# Mutating an antibody Fv against a Colwellia N-acetyltransferase

The target is an N-acetyltransferase from an unclassified Colwellia, and the sequence used may be one domain of the protein. The site spans several strands, their connecting loops and a neighboring helical segment, and it mixes hydrophobic, polar and charged side chains.

Target sequence: MHFYKSQQYNASYIGQDHCYIVKSADSIIASAIISAGQENDNHWLLHALVTEKGHRNKRIASDILQVIFSEKNSDLQLSYPNIICFADKSLENFYLANKFNHYSSTDDIAQLPDEFRKRLLSYQEKKQNLQCFIYQTKRYEKL

Starting Fv: VH: QVQLVQSGAEVKKPGSSVKVSCKASGGFSDYIAISWVRQAPGQGLEWMGSIDEFFGKTNYAQKFQGRVTITADESTSTAYMELSSLRSEDTAVYYCARMEGIISHHWGQGTLVTVSS VL: DIQMTQSPSSVSASVGDRVTITCRASQGVGDLLNWYQQKPGKAPKLLIYAASSLQSGVPSRFSGSGSGTDFTLTISSLQPEDFATYYCQQLHKTFTFGQGTKVEIK

The predicted pose of the binder on its target:
Amino acid sequence: MHFYKSQQYNASYIGQDHCYIVKSADSIIASAIISAGQENDNHWLLHALVTEKGHRNKRIASDILQVIFSEKNSDLQLSYPNIICFADKSLENFYLANKFNHYSSTDDIAQLPDEFRKRLLSYQEKKQNLQCFIYQTKRYEKL
Amino acid sequence: QVQLVQSGAEVKKPGSSVKVSCKASGGFSDYIAISWVRQAPGQGLEWMGSIDEFFGKTNYAQKFQGRVTITADESTSTAYMELSSLRSEDTAVYYCARMEGIISHHWGQGTLVTVSS
Amino acid sequence: DIQMTQSPSSVSASVGDRVTITCRASQGVGDLLNWYQQKPGKAPKLLIYAASSLQSGVPSRFSGSGSGTDFTLTISSLQPEDFATYYCQQLHKTFTFGQGTKVEIK
């Protein structure tokens, strides 16, 4: 498997996001974008997780996530302490298998930073099955 | 399926400001970004800046830093580009484009802004 | 901001010709480069994204190659509808365009 990433280049949507790309030969077969929140660097939005085969190649998507989870900054610290993803409920098993937690209760949603909570609620008005999943990289290690 | 509709042409005097709007017909229901690109008569494309709808973060070309302000209003699904201290060389067609990852697939129709005394 | 330099600034060609346009970045942009086609009075149309990926609906006679600082757009057999101006754009940082290459009928 060949992995390409552009994390150190602040690429993608507005030139301040991290873009992860998987190529086979010269074709992009998967990509993901991860974007920092404005209120602090503790929470990052994972979005645009896409695979060429109609988003059905879960192995490639899981491989991108493992790269993102292990990414380190210039101080060799984990880059993304909390990763938030908004995805359709049909993808719940995929995100749970990749160790995301499902944030579905009123209490869970109240714990989101305001900028994420506001957008989740607004998007759910038009996408009723949209769900919130969170991966916490710093608290995942267990003995 | 997605259309970007921009506000109409404007004629402005030097020293004034212009604010061009760009409405997304599908609304803001996903993480998206809007880029603003201009083209002076007979010239090439020039990127001015971009905004993400989700966080309101902006990134501006160095040339326009301090003169351009890009905003987005989620409730109306509309992005705005405001350019201040207009000069004759700001005469151009101004485009908005919806960014989907590194792809800019949907472009507005363009807005002609003419700066003349 | 990253400077993007296209060559040539214009080319005069006949239907069936192979046309090659190059784009050079002042610093590395990885694979984050798009190619656009623009006809007079129209918004640009995306042809190639991420240096070499063909946009849906774009004819296979268009291809892109390169990485880092040097990129190429190739039209393998020029068609009448291909007479237009072509732009590269880097998407690594501030999303600068090349100055454009006009492809004219000979």
């Amino acid at each position: 498997m060949h992995f390409y990433k552009s994390q150190q280049y602040n690429a993608s949507y507005i030139g301040q996001d991290h873009c992860y790309i998987v190529k086979s030969a010269d074709s992009i077969i998967a990509s993901a974008i991860i974007s920092a929140g404005q209120e602090n660097d503790n929470h990052w939005l994972l979005h645009a997780l896409v695979t060429e085969k109609g988003h059905r190649n879960k192995r490639i998507a899981s491989d991108i996530l493992q790269v993102i989870f292990s990414e380190k900054n210039s101080d060799l610290q984990l880059s993304y302490p909390n990763i938030i993803c908004f995805a359709d409920k049909s993808l719940e098993n995929f995100y749970l298998a990749n160790k995301f937690n499902h944030y579905s209760s009123t209490d869970d949603i109240a714990q989101l930073p305001d900028e994420f909570r506001k957008r989740l609620l607004s998007y759910q008005e038009k996408k009723q099955n949209l769900q919130c999943f969170i991966y916490q990289t710093k608290r995942y290690e267990k003995l | 399926q997605v259309q970007l509709v921009q506000s109409g042409a404007e004629v402005k005097k030097p020293g004034s400001s212009v604010k061009v709007s760009c409405k997304a017909s599908g609304g803001f229901s996903d993480y998206i970004a809007i880029s603003w690109v201009r083209q002076a008569p007979g010239q090439g494309l020039e990127w001015m800046g971009s905004i993400d709808e989700f966080f309101g973060k902006t990134n501006y070309a160095q040339k326009f830093q301090g003169r351009v302000t890009i905003t987005a209003d989620e409730s109306t699904s509309t992005a705005y580009m405001e350019l201040s201290s207009l000069r004759s060389e700001d005469t151009a067609v101004y485009y908005c484009a919806r960014m989907e990852g590194i792809i800019s697939h949907h472009w507005g129709q363009g807005t002609l802004v003419t700066v003349s005394s | 901001d990253i400077q993007m330099t296209q060559s040539p600034s214009s080319v005069s060609a006949s239907v069936g010709d192979r046309v090659t346009i190059t784009c050079r970045a002042s610093q590395g942009v990885g694979d984050l480069l798009n190619w656009y086609q623009q006809k007079p009075g129209k918004a640009p149309k995306l042809l190639i994204y991420a240096a070499s990926s063909l946009q849906s609906g774009v004819p296979s006679r268009f291809s892109g190659s390169g990485s880092g600082t040097d990129f190429t757009l190739t039209i393998s057999s020029l068609q009448p509808e291909d007479f237009a101006t072509y732009y590269c754009q880097q998407l690594h940082k501030t999303f600068t365009f090349g100055q454009g290459t006009k492809v004219e009928i000979k």

Binder residues are marked HC (heavy chain) or LC (light chain), and unmarked residues belong to the target. Numbering runs sequentially along each chain and follows no antibody scheme. All structures and binding changes here come from computation, and none is a laboratory measurement. Each variant is built on and compared with the reference, the best design so far.

## Variant 1: HC tyrosine 31 to threonine

HC Tyr31, in CDR-H1, lies against Tyr13, Leu45 and His47, and its backbone hydrogen bonds to Tyr13. The mutation to threonine is computed to be favorable, and the variant becomes the reference.

HC Thr31 makes no lasting contact, but the Fv shifts. HC Ile32 reaches His47, HC Phe55 reaches Ser35 and HC Glu74 reaches Tyr123, while some packing on Tyr13 and Ile14 is lost. The gain probably comes from this reseating.

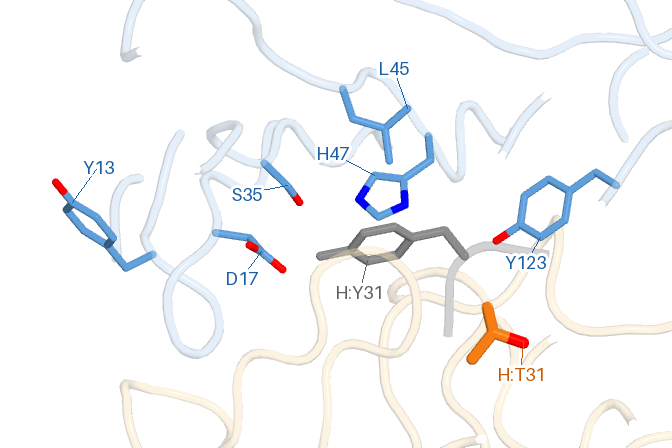
HC tyrosine 31 to threonine, with the old side chain gray, the new one orange and target residues including Tyr13, Leu45 and His47 blue. In every panel, a dashed line is a polar contact in that particular model; only those that persist from model to model count as bonds in the text.

## Variant 2: HC phenylalanine 55 to tyrosine

HC Phe55, in CDR-H2, nestles among Ser35, Ala36, Gly37, Gln38, Leu45, Glu115 and Phe116. With tyrosine here, predicted binding is far weaker, so phenylalanine stays.

The variant cannot be placed reliably on the target. Tyrosine adds only a hydroxyl, which suggests that this pocket lacks either the room or a hydrogen bond partner for it.

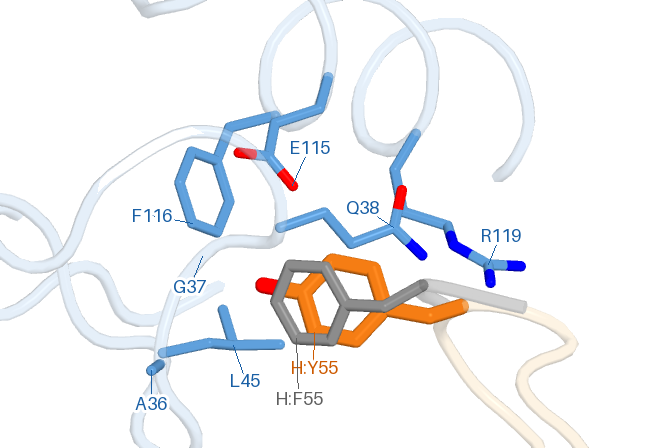
HC phenylalanine 55 to tyrosine, with Ala36, Gln38, Leu45 and Phe116.

## Variant 3: HC serine 29 to asparagine

In the reference, HC Ser29 of CDR-H1 touches Tyr123 and hydrogen bonds to Lys127. Predicted affinity is lower with asparagine, and the mutation is dropped.

HC Asn29 still bonds to Lys127 but leaves Tyr123. Farther away, HC Lys57 loses its salt bridge to Asp17 and HC Thr58 its backbone bond to Gln16, so the larger side chain may nudge CDR-H2 out of place.

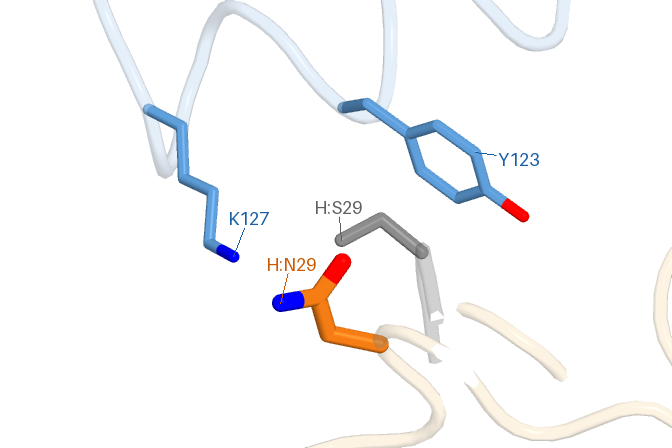
HC serine 29 to asparagine, with Tyr123 and Lys127.

## Variant 4: LC histidine 92 to asparagine

LC His92, in CDR-L3, only grazes Ser12 and Tyr13. The asparagine variant is predicted to bind more weakly and is set aside.

LC Asn92 just brushes Ser12. The light chain gains hydrogen bonds to Tyr9 and Asp26, but CDR-H2 loses polar links to Gln16, Asp17 and Gln38, and these losses plausibly outweigh the gains.

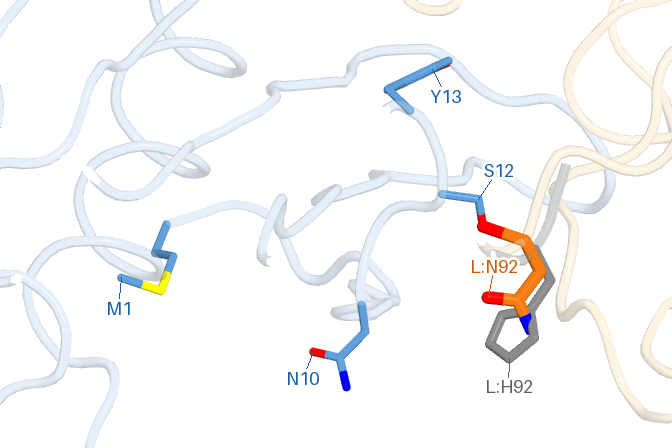
LC histidine 92 to asparagine, with Asn10, Ser12 and Tyr13.

## Variant 5: LC aspartate 31 to glutamate and LC histidine 92 to glycine

LC Asp31, in CDR-L1, forms a salt bridge with Lys23, while LC His92 skims Ser12 and Tyr13. Predicted affinity is higher for the pair, and both mutations enter the reference.

The longer LC Glu31 keeps the salt bridge and also rests against Lys23. LC Gly92 forms a hydrogen bond with Gly15, backbone to backbone, and LC Leu32 now meets Cys19. Removing a side chain may let CDR-L3 approach more closely, although neither mutation is tested alone.

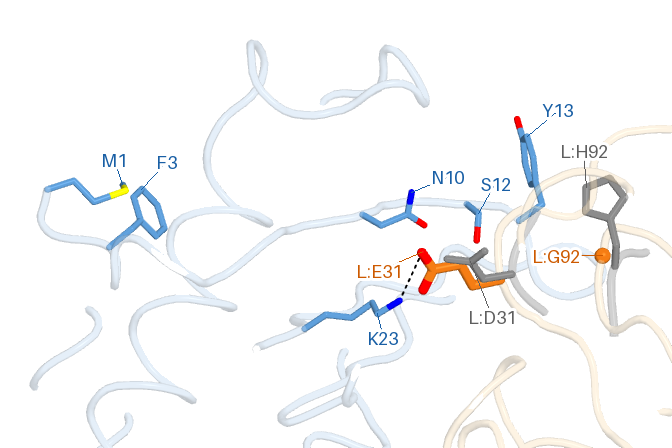
LC histidine 92 to glycine and LC aspartate 31 to glutamate, with Ser12, Tyr13 and Lys23.

## Variant 6: HC aspartate 30 to serine and HC glutamate 53 to proline

HC Asp30, in CDR-H1, has no stable partner in the reference. HC Glu53, in CDR-H2, holds Arg119 through a salt bridge and a backbone hydrogen bond, and also bonds to Tyr123. The change is computed to be strongly unfavorable and is discarded.

No dependable binding geometry emerges. Proline removes the charge and constrains the backbone, which could disrupt CDR-H2, but the serine may also contribute.

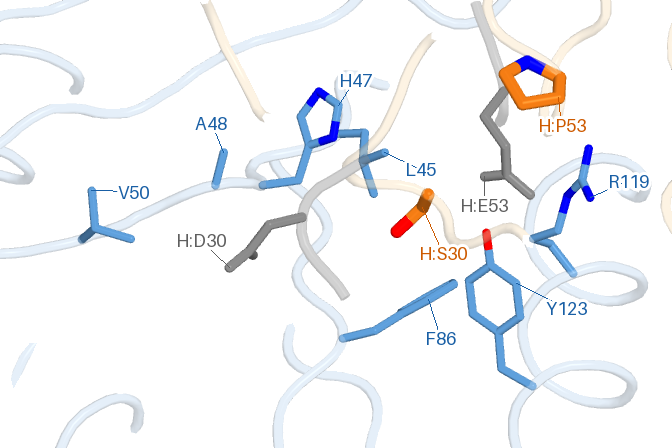
HC glutamate 53 to proline and HC aspartate 30 to serine, laid onto the earlier pose, with His47, Arg119 and Tyr123.

## Variant 7: HC threonine 31 to tyrosine, HC phenylalanine 54 to aspartate and LC serine 53 to asparagine

HC Phe54, in CDR-H2, contacts Leu45, Phe86, Phe116, Arg119 and Tyr123. HC Thr31 has no regular partner, and LC Ser53, in CDR-L2, grazes Ile28. Predicted binding is much weaker, and the reference stands.

HC Asp54 touches Leu45, hydrogen bonds to His47 and keeps a backbone bond to Arg119. HC Tyr31 scarcely reaches His47, and LC Asn53 lies against Ile28. Lost aromatic packing may matter here because little replaces it, and the salt bridge from HC Glu53 to Arg119 disappears too.

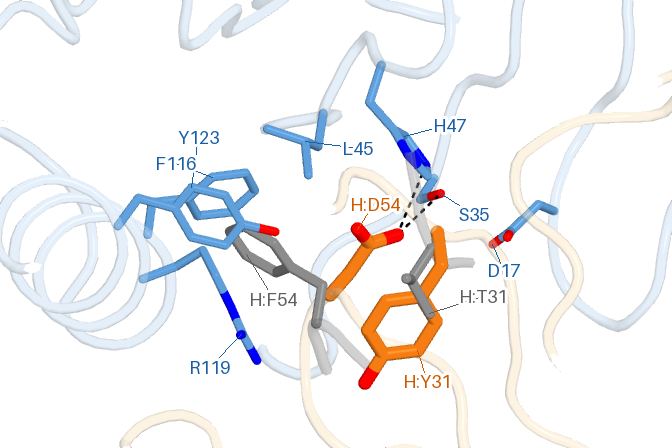
HC phenylalanine 54 to aspartate and HC threonine 31 to tyrosine, with Leu45, His47, Phe116 and Arg119.

## Variant 8: LC serine 53 to asparagine

LC Ser53, at the edge of Ile28, is now mutated alone. Predicted affinity is essentially unchanged, and serine is retained.

LC Asn53 leans on Ile28 and hydrogen bonds to its backbone, perhaps only repaying the cost of shedding water. This points to the heavy chain pair as the likely source of the loss in variant 7.

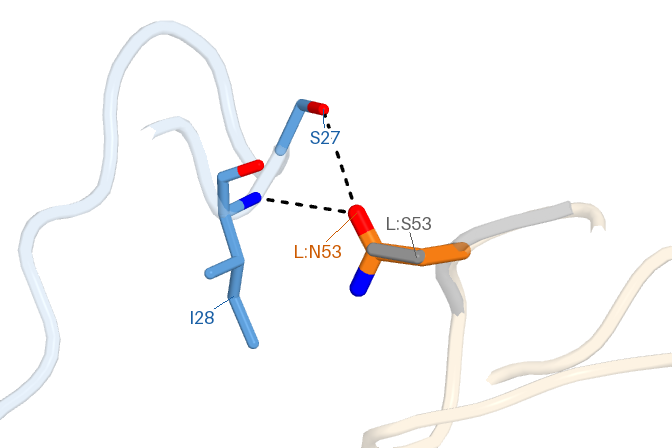
LC serine 53 to asparagine, with Ser27 and Ile28.

## Variant 9: HC phenylalanine 28 to valine, LC leucine 32 to lysine and LC glycine 92 to aspartate

HC Phe28, in CDR-H1, makes no persistent contact. LC Leu32, in CDR-L1, covers Ile14 and Cys19, and LC Gly92 bonds to Gly15. This variant is predicted to bind far more weakly and is not kept.

The Fv moves, with LC Lys32 meeting Asn10 and Ala11 and the backbone of LC Asp92 bonding to Ser12. Despite new packing on Tyr13 and Ile14, the heavy chain loses salt bridges to Arg119 and Asp17. The added charges probably suit this close, partly hydrophobic surface poorly, though the three mutations cannot be separated.

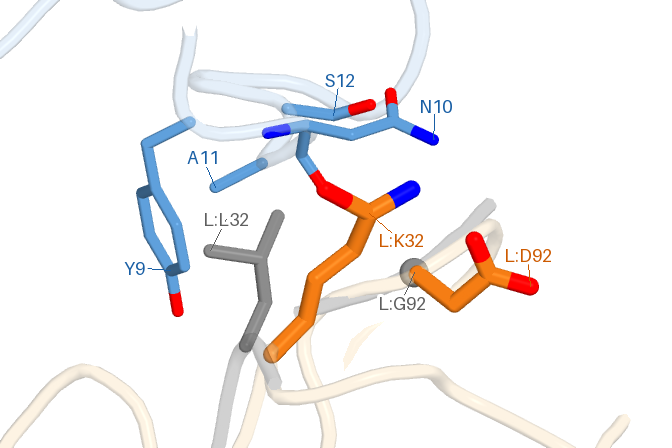
LC leucine 32 to lysine and LC glycine 92 to aspartate, with the old binder laid onto the new pose beside Asn10, Ala11 and Ser12.

## Variant 10: HC threonine 31 to tyrosine, HC alanine 33 to leucine and HC phenylalanine 54 to aspartate

Neither HC Thr31 nor HC Ala33, both in CDR-H1, holds on to the target, while HC Phe54 sits among Leu45, Phe86, Phe116, Arg119 and Tyr123. Predicted binding is stronger, and all three mutations are carried forward.

HC Asp54 now forms a salt bridge with Arg119, as HC Glu53 gives one up, and hydrogen bonds to His47 and Tyr123. HC Tyr31 rests on Ile33 and His47, and HC Phe28 settles against Tyr123, Lys126 and Lys127.

Variant 7 shares two of these mutations, and its third is neutral alone. HC Leu33 therefore seems to enable this arrangement, perhaps by reshaping the loops from within. It makes no steady contact with the target, so the interface does not reveal how.

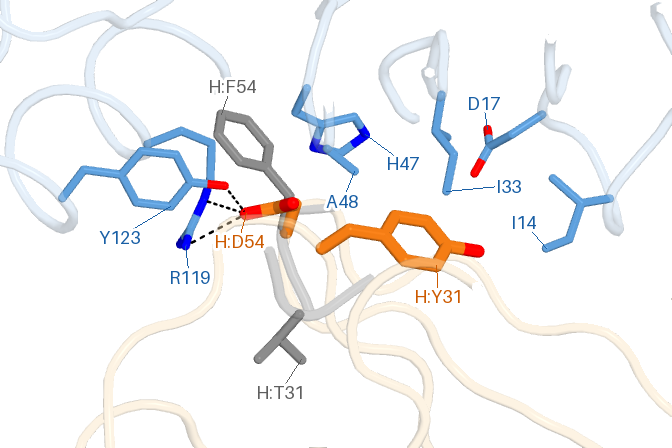
HC phenylalanine 54 to aspartate and HC threonine 31 to tyrosine, with Ile33, His47, Arg119 and Tyr123.

## Variant 11: LC glutamate 31 to glycine

LC Glu31 lies against Asn10 and pairs with the charge of Lys23. Predicted affinity is about the same with glycine, so the reference is unchanged.

The backbone of LC Gly31 bonds to Asn10, and the heavy chain gains contacts with Ser35 and Ile14. Either these compensate or the salt bridge is worth little, as is common for charges near solvent.

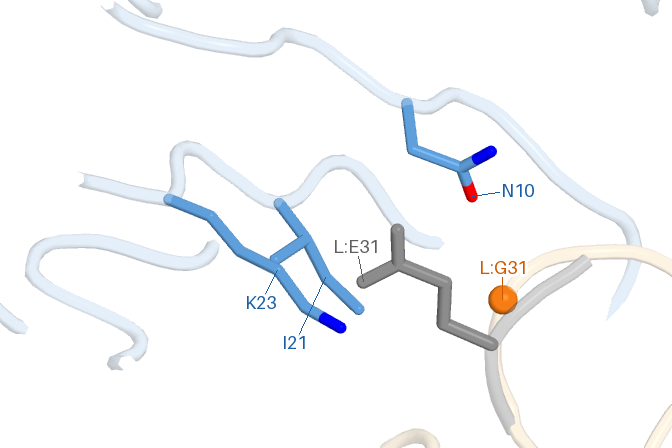
LC glutamate 31 to glycine, with Asn10, Ile21 and Lys23.

## Variant 12: HC glutamate 53 to leucine, HC aspartate 54 to phenylalanine and LC serine 53 to asparagine

HC Glu53 now only brushes Arg119, HC Asp54 bonds to His47, Arg119 and Tyr123, and LC Ser53 grazes Ile28. The combination is computed to be roughly neutral and is not adopted.

HC Leu53 remains marginal, and LC Asn53 touches Ile28. HC Phe54 lies against Ser35 and His47 and keeps the backbone bond to Arg119. In this setting, packing can apparently stand in for the aspartate's polar network.

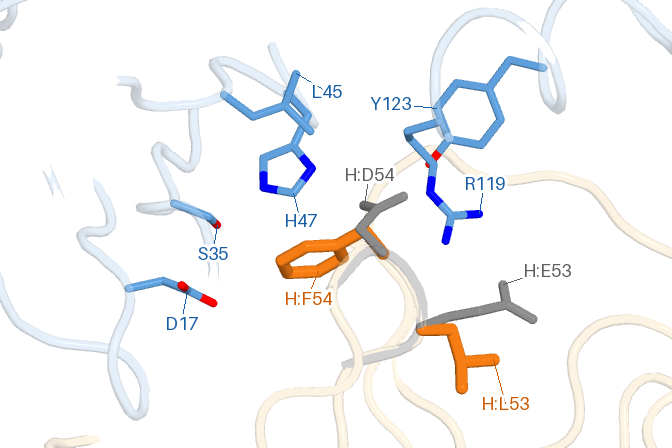
HC aspartate 54 to phenylalanine and HC glutamate 53 to leucine, with Ser35, His47, Arg119 and Tyr123.

## Variant 13: HC phenylalanine 55 to leucine, HC glycine 56 to asparagine and LC lysine 93 to leucine

HC Phe55 fills the pocket lined by Ala36, Gly37, Leu45, Glu115, Phe116 and Arg119. Neighboring HC Gly56 skims Gln38, and LC Lys93, in CDR-L3, rests on Tyr13. Predicted affinity is lower, and none of the mutations is kept.

HC Leu55 reaches Ser35, Leu45 and Phe116. Its backbone and that of HC Asn56 bond to Gln38, and LC Leu93 stays on Tyr13. Leucine may fill the pocket less completely, but HC Asp30 also loses contact with Tyr123, and no single cause is isolated.

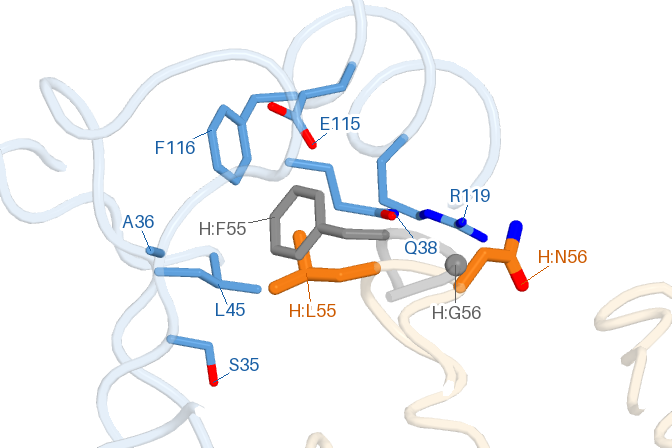
HC phenylalanine 55 to leucine and HC glycine 56 to asparagine, with Ser35, Gln38, Leu45 and Phe116.

## Variant 14: LC tyrosine 49 to valine

The framework residue LC Tyr49 presses against Ile28. Predicted binding is similar with valine, and tyrosine remains.

The shorter LC Val49 hardly reaches Ile28. New contacts from LC Ser53 to Ile28, LC Ser52 to Asp26 and HC Met99 to Ile14 may make up the difference.

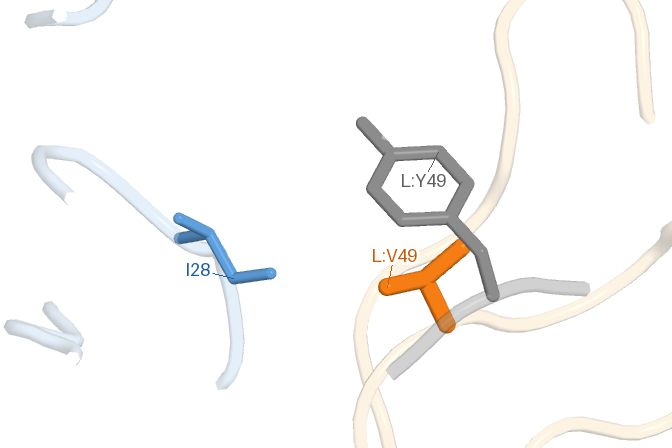
LC tyrosine 49 to valine, with Ile28.

## Variant 15: HC isoleucine 103 to methionine and LC tyrosine 49 to methionine

HC Ile103, in CDR-H3, has no consistent contact, while LC Tyr49 covers Ile28. The variant is predicted to bind about as tightly as the reference, which is retained.

HC Met103 also finds no partner, and LC Met49 maintains the packing on Ile28, joined by LC Ser53. This contact does not seem to require an aromatic ring.

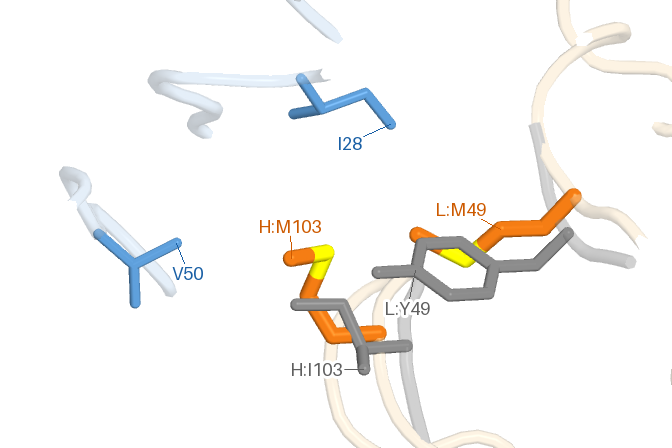
LC tyrosine 49 to methionine and HC isoleucine 103 to methionine, with Ile28 and Val50.

## The final design

The best design is variant 10, which is predicted to bind far more tightly than the starting Fv. It carries HC alanine 33 to leucine, HC phenylalanine 54 to aspartate, LC aspartate 31 to glutamate and LC histidine 92 to glycine. HC position 31 has returned to tyrosine.

Final Fv: VH: QVQLVQSGAEVKKPGSSVKVSCKASGGFSDYILISWVRQAPGQGLEWMGSIDEDFGKTNYAQKFQGRVTITADESTSTAYMELSSLRSEDTAVYYCARMEGIISHHWGQGTLVTVSS VL: DIQMTQSPSSVSASVGDRVTITCRASQGVGELLNWYQQKPGKAPKLLIYAASSLQSGVPSRFSGSGSGTDFTLTISSLQPEDFATYYCQQLGKTFTFGQGTKVEIK

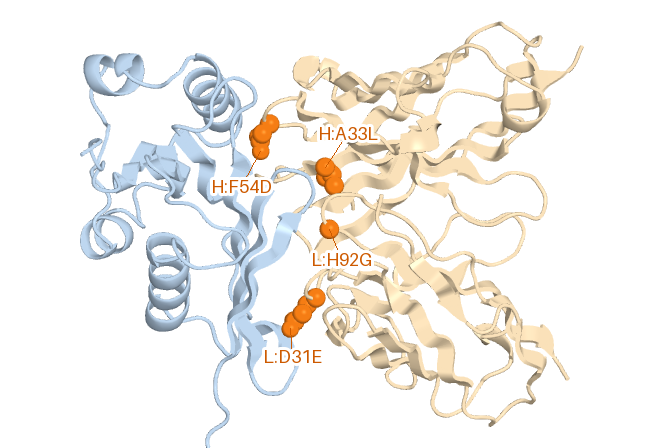
The whole final complex, with the target pale blue, the binder pale orange and the side chains that differ from the start as orange spheres.

## What this target wants from a binder

The predictions favor an interface anchored by CDR-H2. Phenylalanine is the preferred residue of those tried at HC 55, beside Leu45 and Phe116. HC 54 takes either an aspartate that engages His47, Arg119 and Tyr123 or a phenylalanine that packs nearby, although aspartate fares well only in the combination that includes HC Leu33. CDR-H1 adds aromatic packing through HC Phe28 and HC Tyr31. The positive charge of HC Lys57 at Asp17 and the backbone bond from HC Thr58 to Gln16 appear worth preserving, since several unfavorable variants lose one or both.

On the light chain, the predictions favor designs with glycine at LC 92 against Gly15 and a hydrophobic LC 32 over Ile14, Cys19 and Ile21. LC 31, 49 and 53 are more tolerant.

The clearest change to avoid is a hydroxyl on the HC 55 ring. Proline at HC 53 and charges at LC 32 and 92 are also suspect, though they are tested only alongside other mutations.